# A nanobody at the strand edge of an ATP-grasp domain-containing protein

The target, an ATP-grasp domain-containing protein from Hyphomicrobiales: MAQSDFVRYSGGMTQDQDIPNNVKRAVEKVLRDRLGPAGFSGADIRADRDVDGDPILLVDVNYNFVDRPISSKITFGLPTEVRKALISLGESRFPQIRHHFNEQQKIAS

The starting nanobody: QVQLQESGGGLVQPGGSLRLSCAASGSTSGIEDMGWYRQPPGKQREWVATISRDLTEYYADSVKGRFAISRDNAKNTVYLQMNDLKPEDTAVYYCNAKLGDGESWGQGTQVTVSS

This is the structural model for those sequences.
């Protein structure tokens, strides 16, 4: 099985019912607060499993193009911040965060 | 200095899959980000995906949901799993490594998606 972005769960729509709305909102708030300067435009959050079969929250973050370089450091510590919000709500699954940019977007280290 | 060697390119039908590898050698302790770019026939090279040393993954929108980048820091190797390949993915794929304010490029590997 490819990395988690190709996992297709049988019963697809019932997977989203396993994520409480308050969990989704909390994750989206963390993302918006941290990634707004980078052009954050939304996130898709789904239940999934990693390559070892452990349950995760797959978080696909989408961005609008911004006509300037975006520092890769803007995402430093983001998984930890998201994990803290999840724990505070009783959500035990780890977040796997992927970032989707326009192919012309410059990302600087 | 860092040398990059790509492998895994080839000819595949639409809907197929390929896995690219890029091994880094030389003075690899300074590598920060690694990634993939591609140059389609007659077009300028375009960014595909990047993975940071802390394993954060970044993708171009055109490959969202189809490509997966991964990295083995112990082997100094980056991978690109390419699924659901389309004719538009036909290109020479280049590995890239960023070192402080410099970078290194591989020689490229051809990927051709044709029925």
């Amino acid at each position: 099985m490819a990395q988690s972005d190709f996992v297709r769960y049988s019963g697809g729509m019932t997977q989203d019912q396993d994520i409480p709305n308050n969990v989704k909102r909390a994750v989206e708030k963390v993302l918006r607060d941290r990634l707004g300067p980078a052009g954050f435009s939304g996130a898709d959050i789904r239940a999934d499993r990693d390559v070892d079969g452990d349950p995760i929250l797959l978080v696909d973050v989408n961005y609008n193009f911004v006509d300037r370089p975006i520092s890769s450091k803007i995402t430093f510590g983001l998984p930890t911040e998201v994990r803290k919000a999840l724990i505070s709500l009783g959500e035990s699954r780890f977040p796997q965060i992927r970032h989707h940019f326009n192919e012309q977007q410059k990302i600087a280290s | 200095q860092v040398q990059l060697q790509e492998s895994g390119g080839g000819l595949v039908q639409p809907g197929g899959s390929l896995r690219l590898s890029c091994a880094a050698s030389g003075s690899t302790s300074g590598i920060e980000d690694m990634g993939w770019y591609r140059q389609p026939p007659g077009k300028q090279r375009e960014w595909v995906a990047t993975i940071s040393r802390d394993l954060t993954e970044y993708y171009a929108d055109s490959v969202k949901g189809r490509f997966a980048i991964s990295r083995d820091n112990a082997k100094n190797t980056v991978y690109l799993q390419m699924n659901d390949l389309k004719p538009e993915d036909t290109a020479v794929y280049y590995c890239n490594a960023k070192l402080g304010d410099g970078e290194s490029w591989g020689q490229g590997t051809q990927v051709t998606v044709s029925s």

The site combines a target strand running from Arg98 to Phe101, helical residues including Ser72 and Thr75, and a tail ending at Ser109. Binder Glu57, Tyr59 and Asp61 pair with the strand through backbone hydrogen bonds, while Tyr58 lies between strand and helix. Binder Asp33 reaches the tail, and Lys64 forms a salt bridge with target Asp44.

Every structure and outcome here is computed, and none is measured. Numbering is sequential along each chain rather than by an antibody scheme. Each mutant is made from, and compared with, the best design so far, called the working design.

## The CDR2 tyrosines and Lys98 of CDR3

Y58F/K98A is a poorer predicted binder than the starting nanobody. Binder Tyr58 packs against target Thr75, His99 and Phe101 and hydrogen-bonds to Thr75, whereas binder Lys98 only grazes target Ser109. The mutant removes the hydroxyl and shortens the lysine. It has no reliable modelled pose, so the cost cannot be assigned to either change.

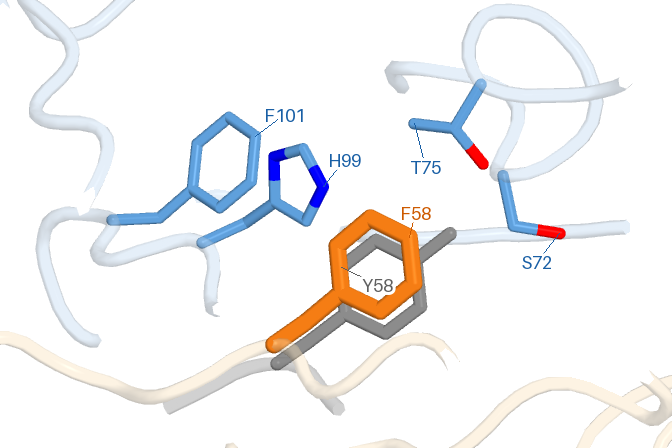
Y58F near target Ser72, Thr75, His99 and Phe101, with the old side chain gray, the new one orange and target residues blue. Here and below, any dashes link polar atoms that lie close in one sampled model; the text follows the consensus of the predictions, so the two can differ.

Y58Q/K98P is strongly disfavored by the calculation, and its placement is uncertain. Glutamine can hydrogen-bond but lacks the broad ring that binder Tyr58 lays against target His99 and Phe101. Proline also constrains the backbone at the base of CDR3, so either mutation could be responsible.

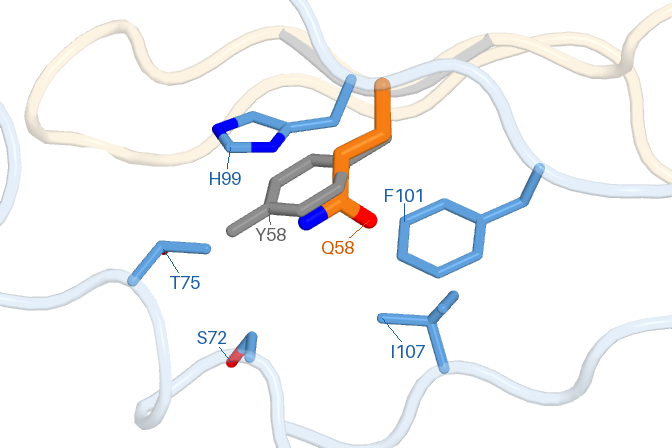
Y58Q, overlaid on the earlier pose, near target Thr75, His99 and Phe101.

Y59W/K98H ranks far worse. Binder Tyr59 rests on target Arg98 and His100 while its backbone pairs with His99 and Phe101. A larger indole might disturb this arrangement, but the lysine changes too, and no dependable pose emerges to test the idea.

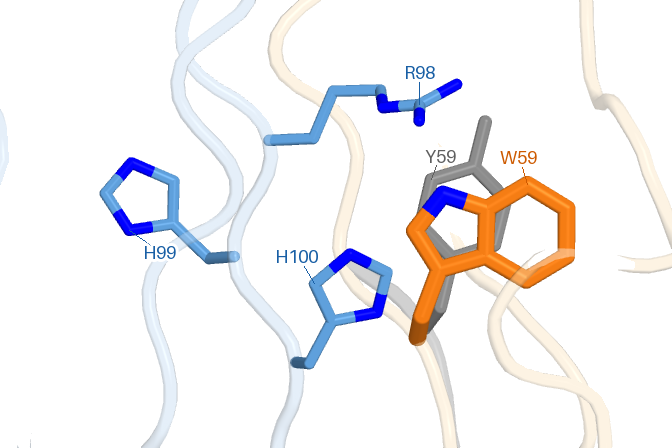
Y59W beside target Arg98, His99 and His100.

K98Q alone is a much poorer predicted binder, again with no settled pose. The faint contact between binder Lys98 and target Ser109 does not explain so large an effect. The lysine may contribute through its charge or by supporting CDR3, and its loss could account for the preceding results as well.

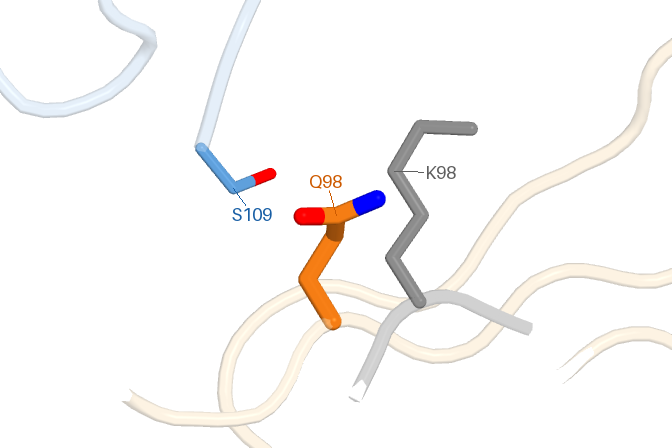
K98Q near target Ser109.

The calculation favors Y58F/G100P, which becomes the working design. Binder Phe58 gives up the hydrogen bond to target Thr75, keeps the ring's other contacts and adds packing against Ser72. Binder Asp33 gains a hydrogen bond to target Ser72, and binder Trp47 now meets target Ile107. Like the glycine it replaces, Pro100 has no lasting target contact, though it may stiffen CDR3. The hydroxyl appears dispensable here, but the gain belongs to the pair.

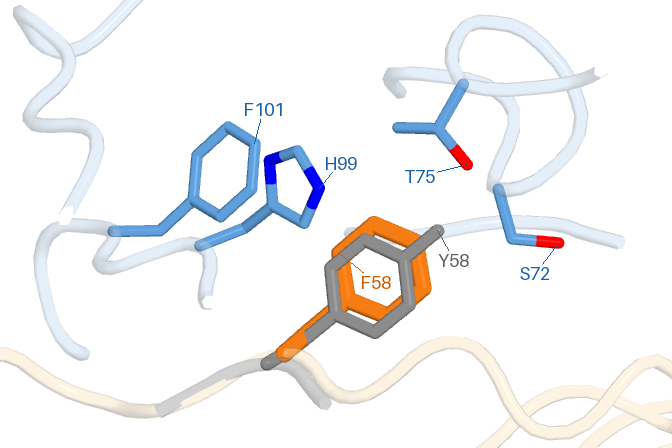
Y58F among target Ser72, Thr75, His99 and Phe101.

## CDR1 and CDR2 along the helix, strand and tail

T56M/Y59M ranks far below the new working design and cannot be placed with confidence. Binder Thr56 packs against target Thr75, and binder Tyr59 against target His100. Flexible methionines may be poor substitutes for a compact side chain at the helix and a flat ring on the strand.

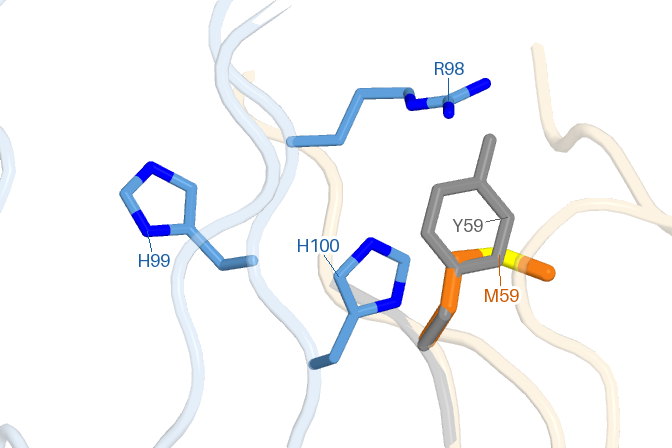
Y59M, overlaid on the earlier pose, beside target Arg98, His99 and His100.

D33F/F58L is heavily disfavored by the calculation. Phenylalanine cannot reproduce the hydrogen bonds from binder Asp33 to target Ser72 and Ser109, and leucine offers less flat surface than binder Phe58. Both losses are plausible causes, although the mutant's own contacts remain undetermined.

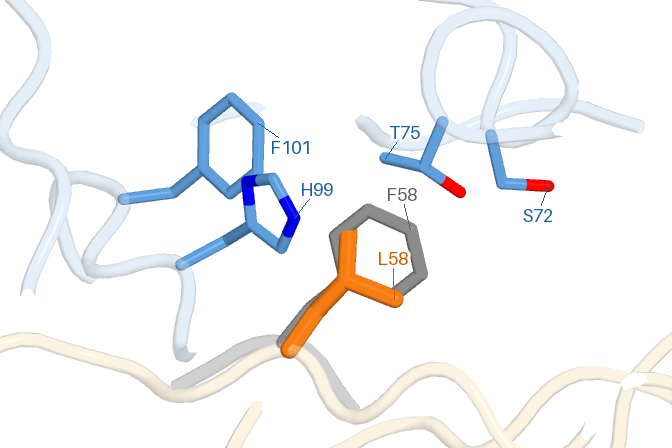
F58L near target Ser72, Thr75, His99 and Phe101.

D33I/K98R is also a much poorer predicted binder, with an unresolved pose. Isoleucine offers the target serines no hydrogen-bonding partner. Arginine keeps the charge of binder Lys98, which lightly brushes target Ile107 and Ser109, but its suitability cannot be judged apart from the loss of Asp33.

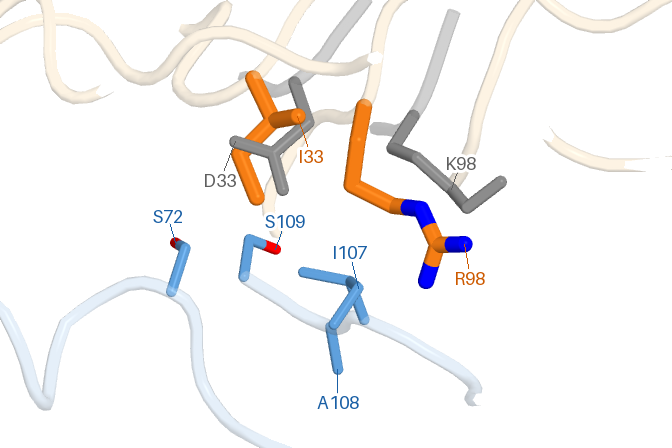
D33I/K98R near target Ser72, Ile107 and Ser109.

F58Y/Y59N ranks worse and yields no trustworthy pose. Binder position 58 returns to a residue that the starting complex accommodates, so suspicion falls more on Asn59, which lacks the ring that covers target His100. The mutations are not tested separately, however.

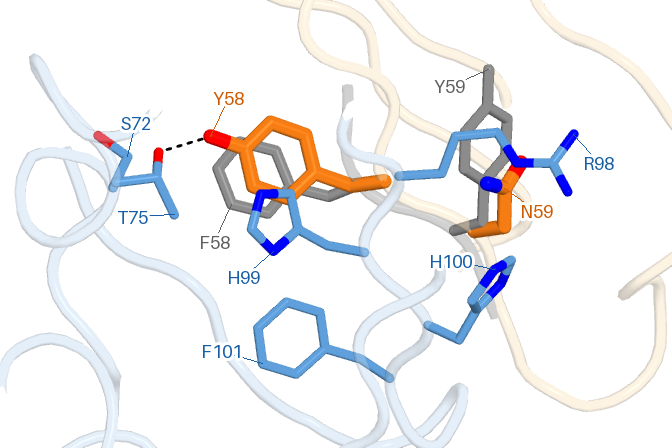
F58Y/Y59N beside target Thr75 and the strand from Arg98 to Phe101.

S52T/L99W is strongly favored by the calculation and is carried forward. Binder Ser52 has no persistent target contact, and Thr52 only just reaches target Ser72. Neither leucine nor tryptophan at binder position 99 engages the target steadily. These contacts do not explain the large gain, which may come from better support of the binder's own loops.

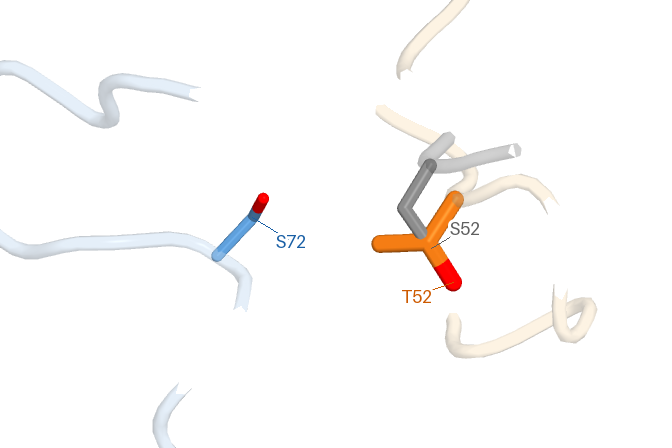
S52T near target Ser72.

F58Y/Y59R is a far poorer predicted binder than this updated design. Binder Tyr59 packs against target Arg98 and His100, so arginine would replace a ring with a positive charge close to another. Repulsion is conceivable, but no reliable pose supports it, and position 58 changes too.

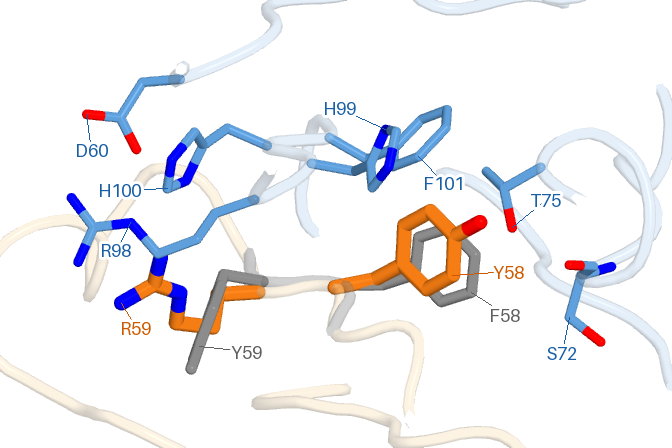
F58Y/Y59R, overlaid on the earlier pose, near target Thr75, Arg98, His100 and Phe101.

D33H/F58I ranks much worse, leaving the binding geometry uncertain. Histidine can hydrogen-bond, but it is bulkier than binder Asp33, which fits between target Ser72 and Ser109. Branched isoleucine may also fit poorly where binder Phe58 spans helix and strand.

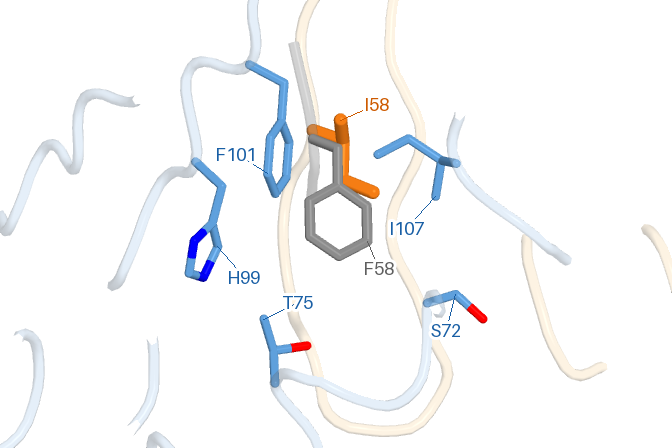
F58I near target Ser72, Thr75, His99 and Phe101.

The calculation strongly disfavors D33A/T56Y and finds no dependable pose. Alanine removes the binder carboxylate that serves both target serines, while tyrosine puts a large ring where binder Thr56 meets target Thr75. Lost hydrogen bonds, crowding or both could be the cause.

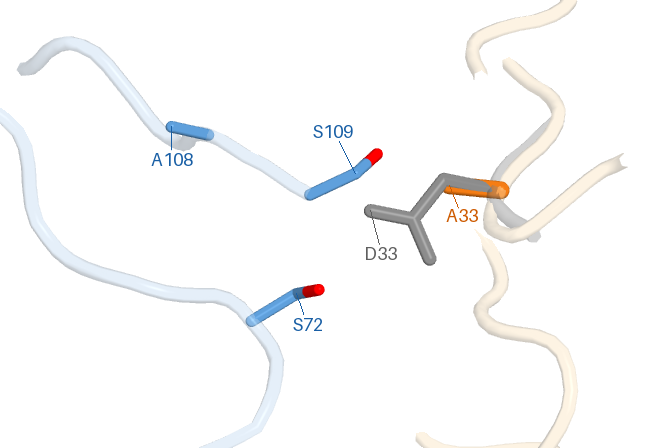
D33A, overlaid on the earlier pose, near target Ser72, Ala108 and Ser109.

D33Q/K98L is a much poorer predicted binder, also without a clear pose. Glutamine is polar, but longer than binder Asp33 and uncharged, so it may miss target Ser72 and Ser109. Leucine removes the binder lysine whose replacement has already proved costly by itself.

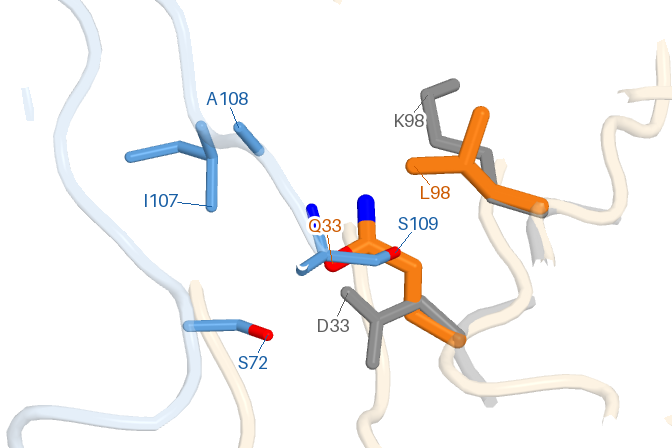
D33Q/K98L, overlaid on the earlier pose, near target Ser72, Ile107 and Ser109.

## The contacts around Thr75 and Ser72

T56S ranks far better and joins the working design. Binder Thr56 packs against target Thr75, whereas Ser56 forms a hydrogen bond to it. Removing the methyl group probably lets the hydroxyl turn toward its partner. Since nothing else is mutated, the gain belongs to this substitution.

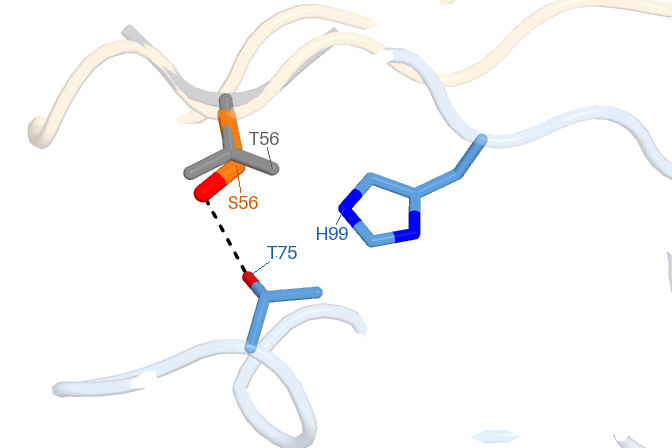
T56S near target Thr75 and His99.

D33T is strongly disfavored by the calculation. Binder Thr33 still packs against target Ser109, but the aspartate's hydrogen bonds to Ser72 and Ser109 disappear. This isolated change suggests that the carboxylate bridges helix and tail in a way that a short neutral side chain cannot.

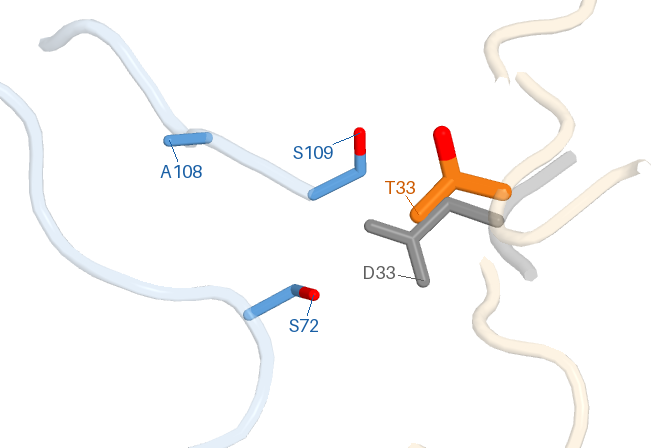
D33T near target Ser72, Ala108 and Ser109.

T52N/E57L ranks worse. Binder Asn52 replaces a glancing contact with hydrogen bonds to target Thr75 and the backbone of Ser72, and Leu57 retains the backbone pairing with target His99. Binder Asp54 gains a hydrogen bond to the backbone of target Gly77, and binder Ser56 adds packing against Thr75. However, binder Asp33 stops packing against target Ser109, and binder Lys64 loses its salt bridge to target Asp44. The gains at the helix may come at the expense of the fit elsewhere.

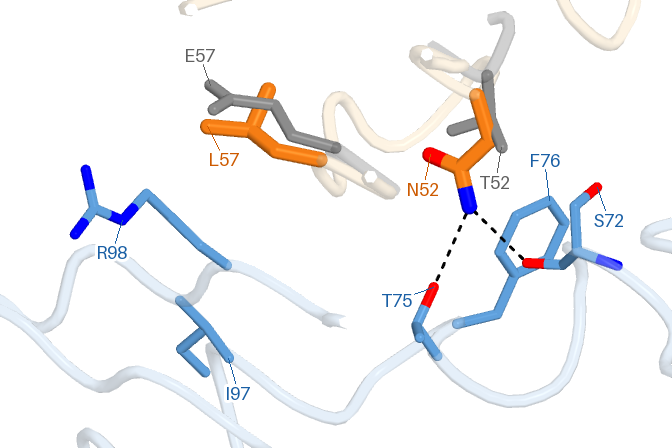
T52N/E57L near target Ser72, Thr75 and Arg98.

S56G/F58H is a far poorer predicted binder and has no convincing pose. Glycine removes the binder hydroxyl that bonds to target Thr75. Histidine keeps a ring at binder position 58, but a smaller, more polar one that may be less suited to packing against target Phe101.

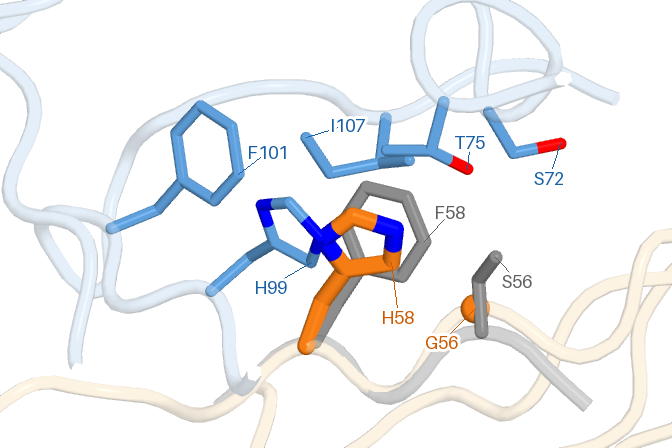
S56G/F58H, overlaid on the earlier pose, near target Thr75, His99 and Phe101.

D33L/F58L is disfavored by the calculation. Binder Leu33 packs against target Ser72 and Ser109 without the aspartate's hydrogen bonds. Binder Leu58 keeps contact with target His99 and Phe101 and reaches Ile107, but leaves Ser72 and Thr75. Although binder Ser56 adds packing against Thr75, the new nonpolar contacts apparently do not make up for those lost.

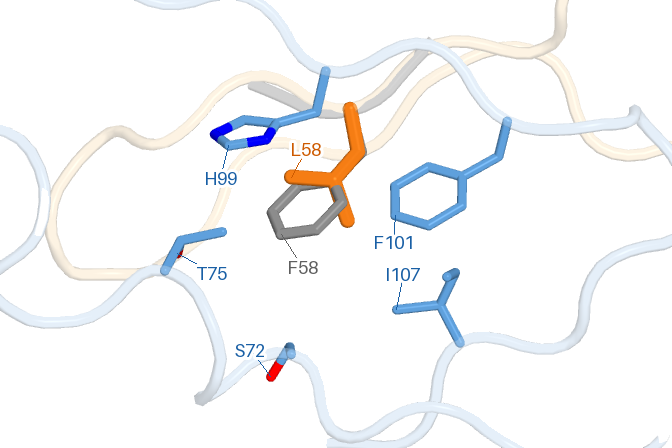
F58L near target Ser72, Thr75, His99, Phe101 and Ile107.

## The assembled interface

The best design carries S52T/T56S/Y58F/L99W/G100P. It ranks far better than the starting nanobody, and its interface is predicted with confidence.

Its sequence: QVQLQESGGGLVQPGGSLRLSCAASGSTSGIEDMGWYRQPPGKQREWVATITRDLSEFYADSVKGRFAISRDNAKNTVYLQMNDLKPEDTAVYYCNAKWPDGESWGQGTQVTVSS

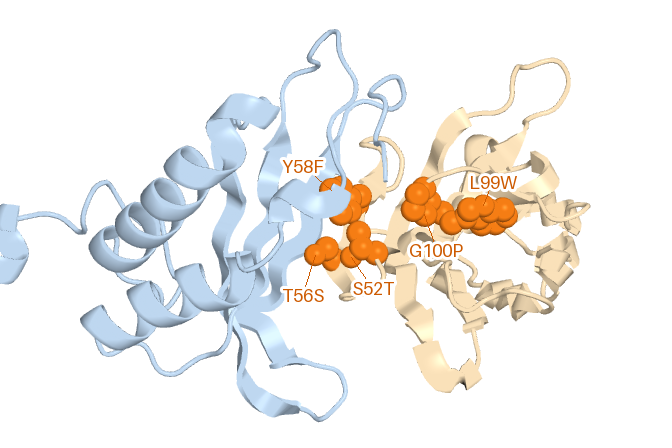
The final complex, with the target pale blue, the binder pale orange and side chains that differ from the start as orange spheres.

## What the target asks of a binder

The predictions favor a binder that pairs with the target strand through the backbones of positions 57, 59 and 61, with rings on either side. Binder Phe58 spans target Ser72, Thr75, His99 and Phe101, while binder Tyr59 covers target Arg98 and His100. The framework extends this surface: Trp47 packs against target Phe101 and Ile107, Ser62 hydrogen-bonds to target Glu103, and Lys64 pairs with target Asp44.

At the helix and tail, the predictions favor small, well-placed polar groups, namely binder Ser56 for target Thr75 and binder Asp33 for target Ser72 and Ser109. They also favor keeping binder Lys98, the Thr52/Trp99 pair and Pro100 alongside Phe58, although direct contacts say little about why.

The clearest changes to avoid are D33T and K98Q, each disfavored alone. Paired mutations also argue, less directly, against other replacements at these positions, bulky residues at 56, nonaromatic or more polar residues in place of Phe58, and substitutions for Tyr59.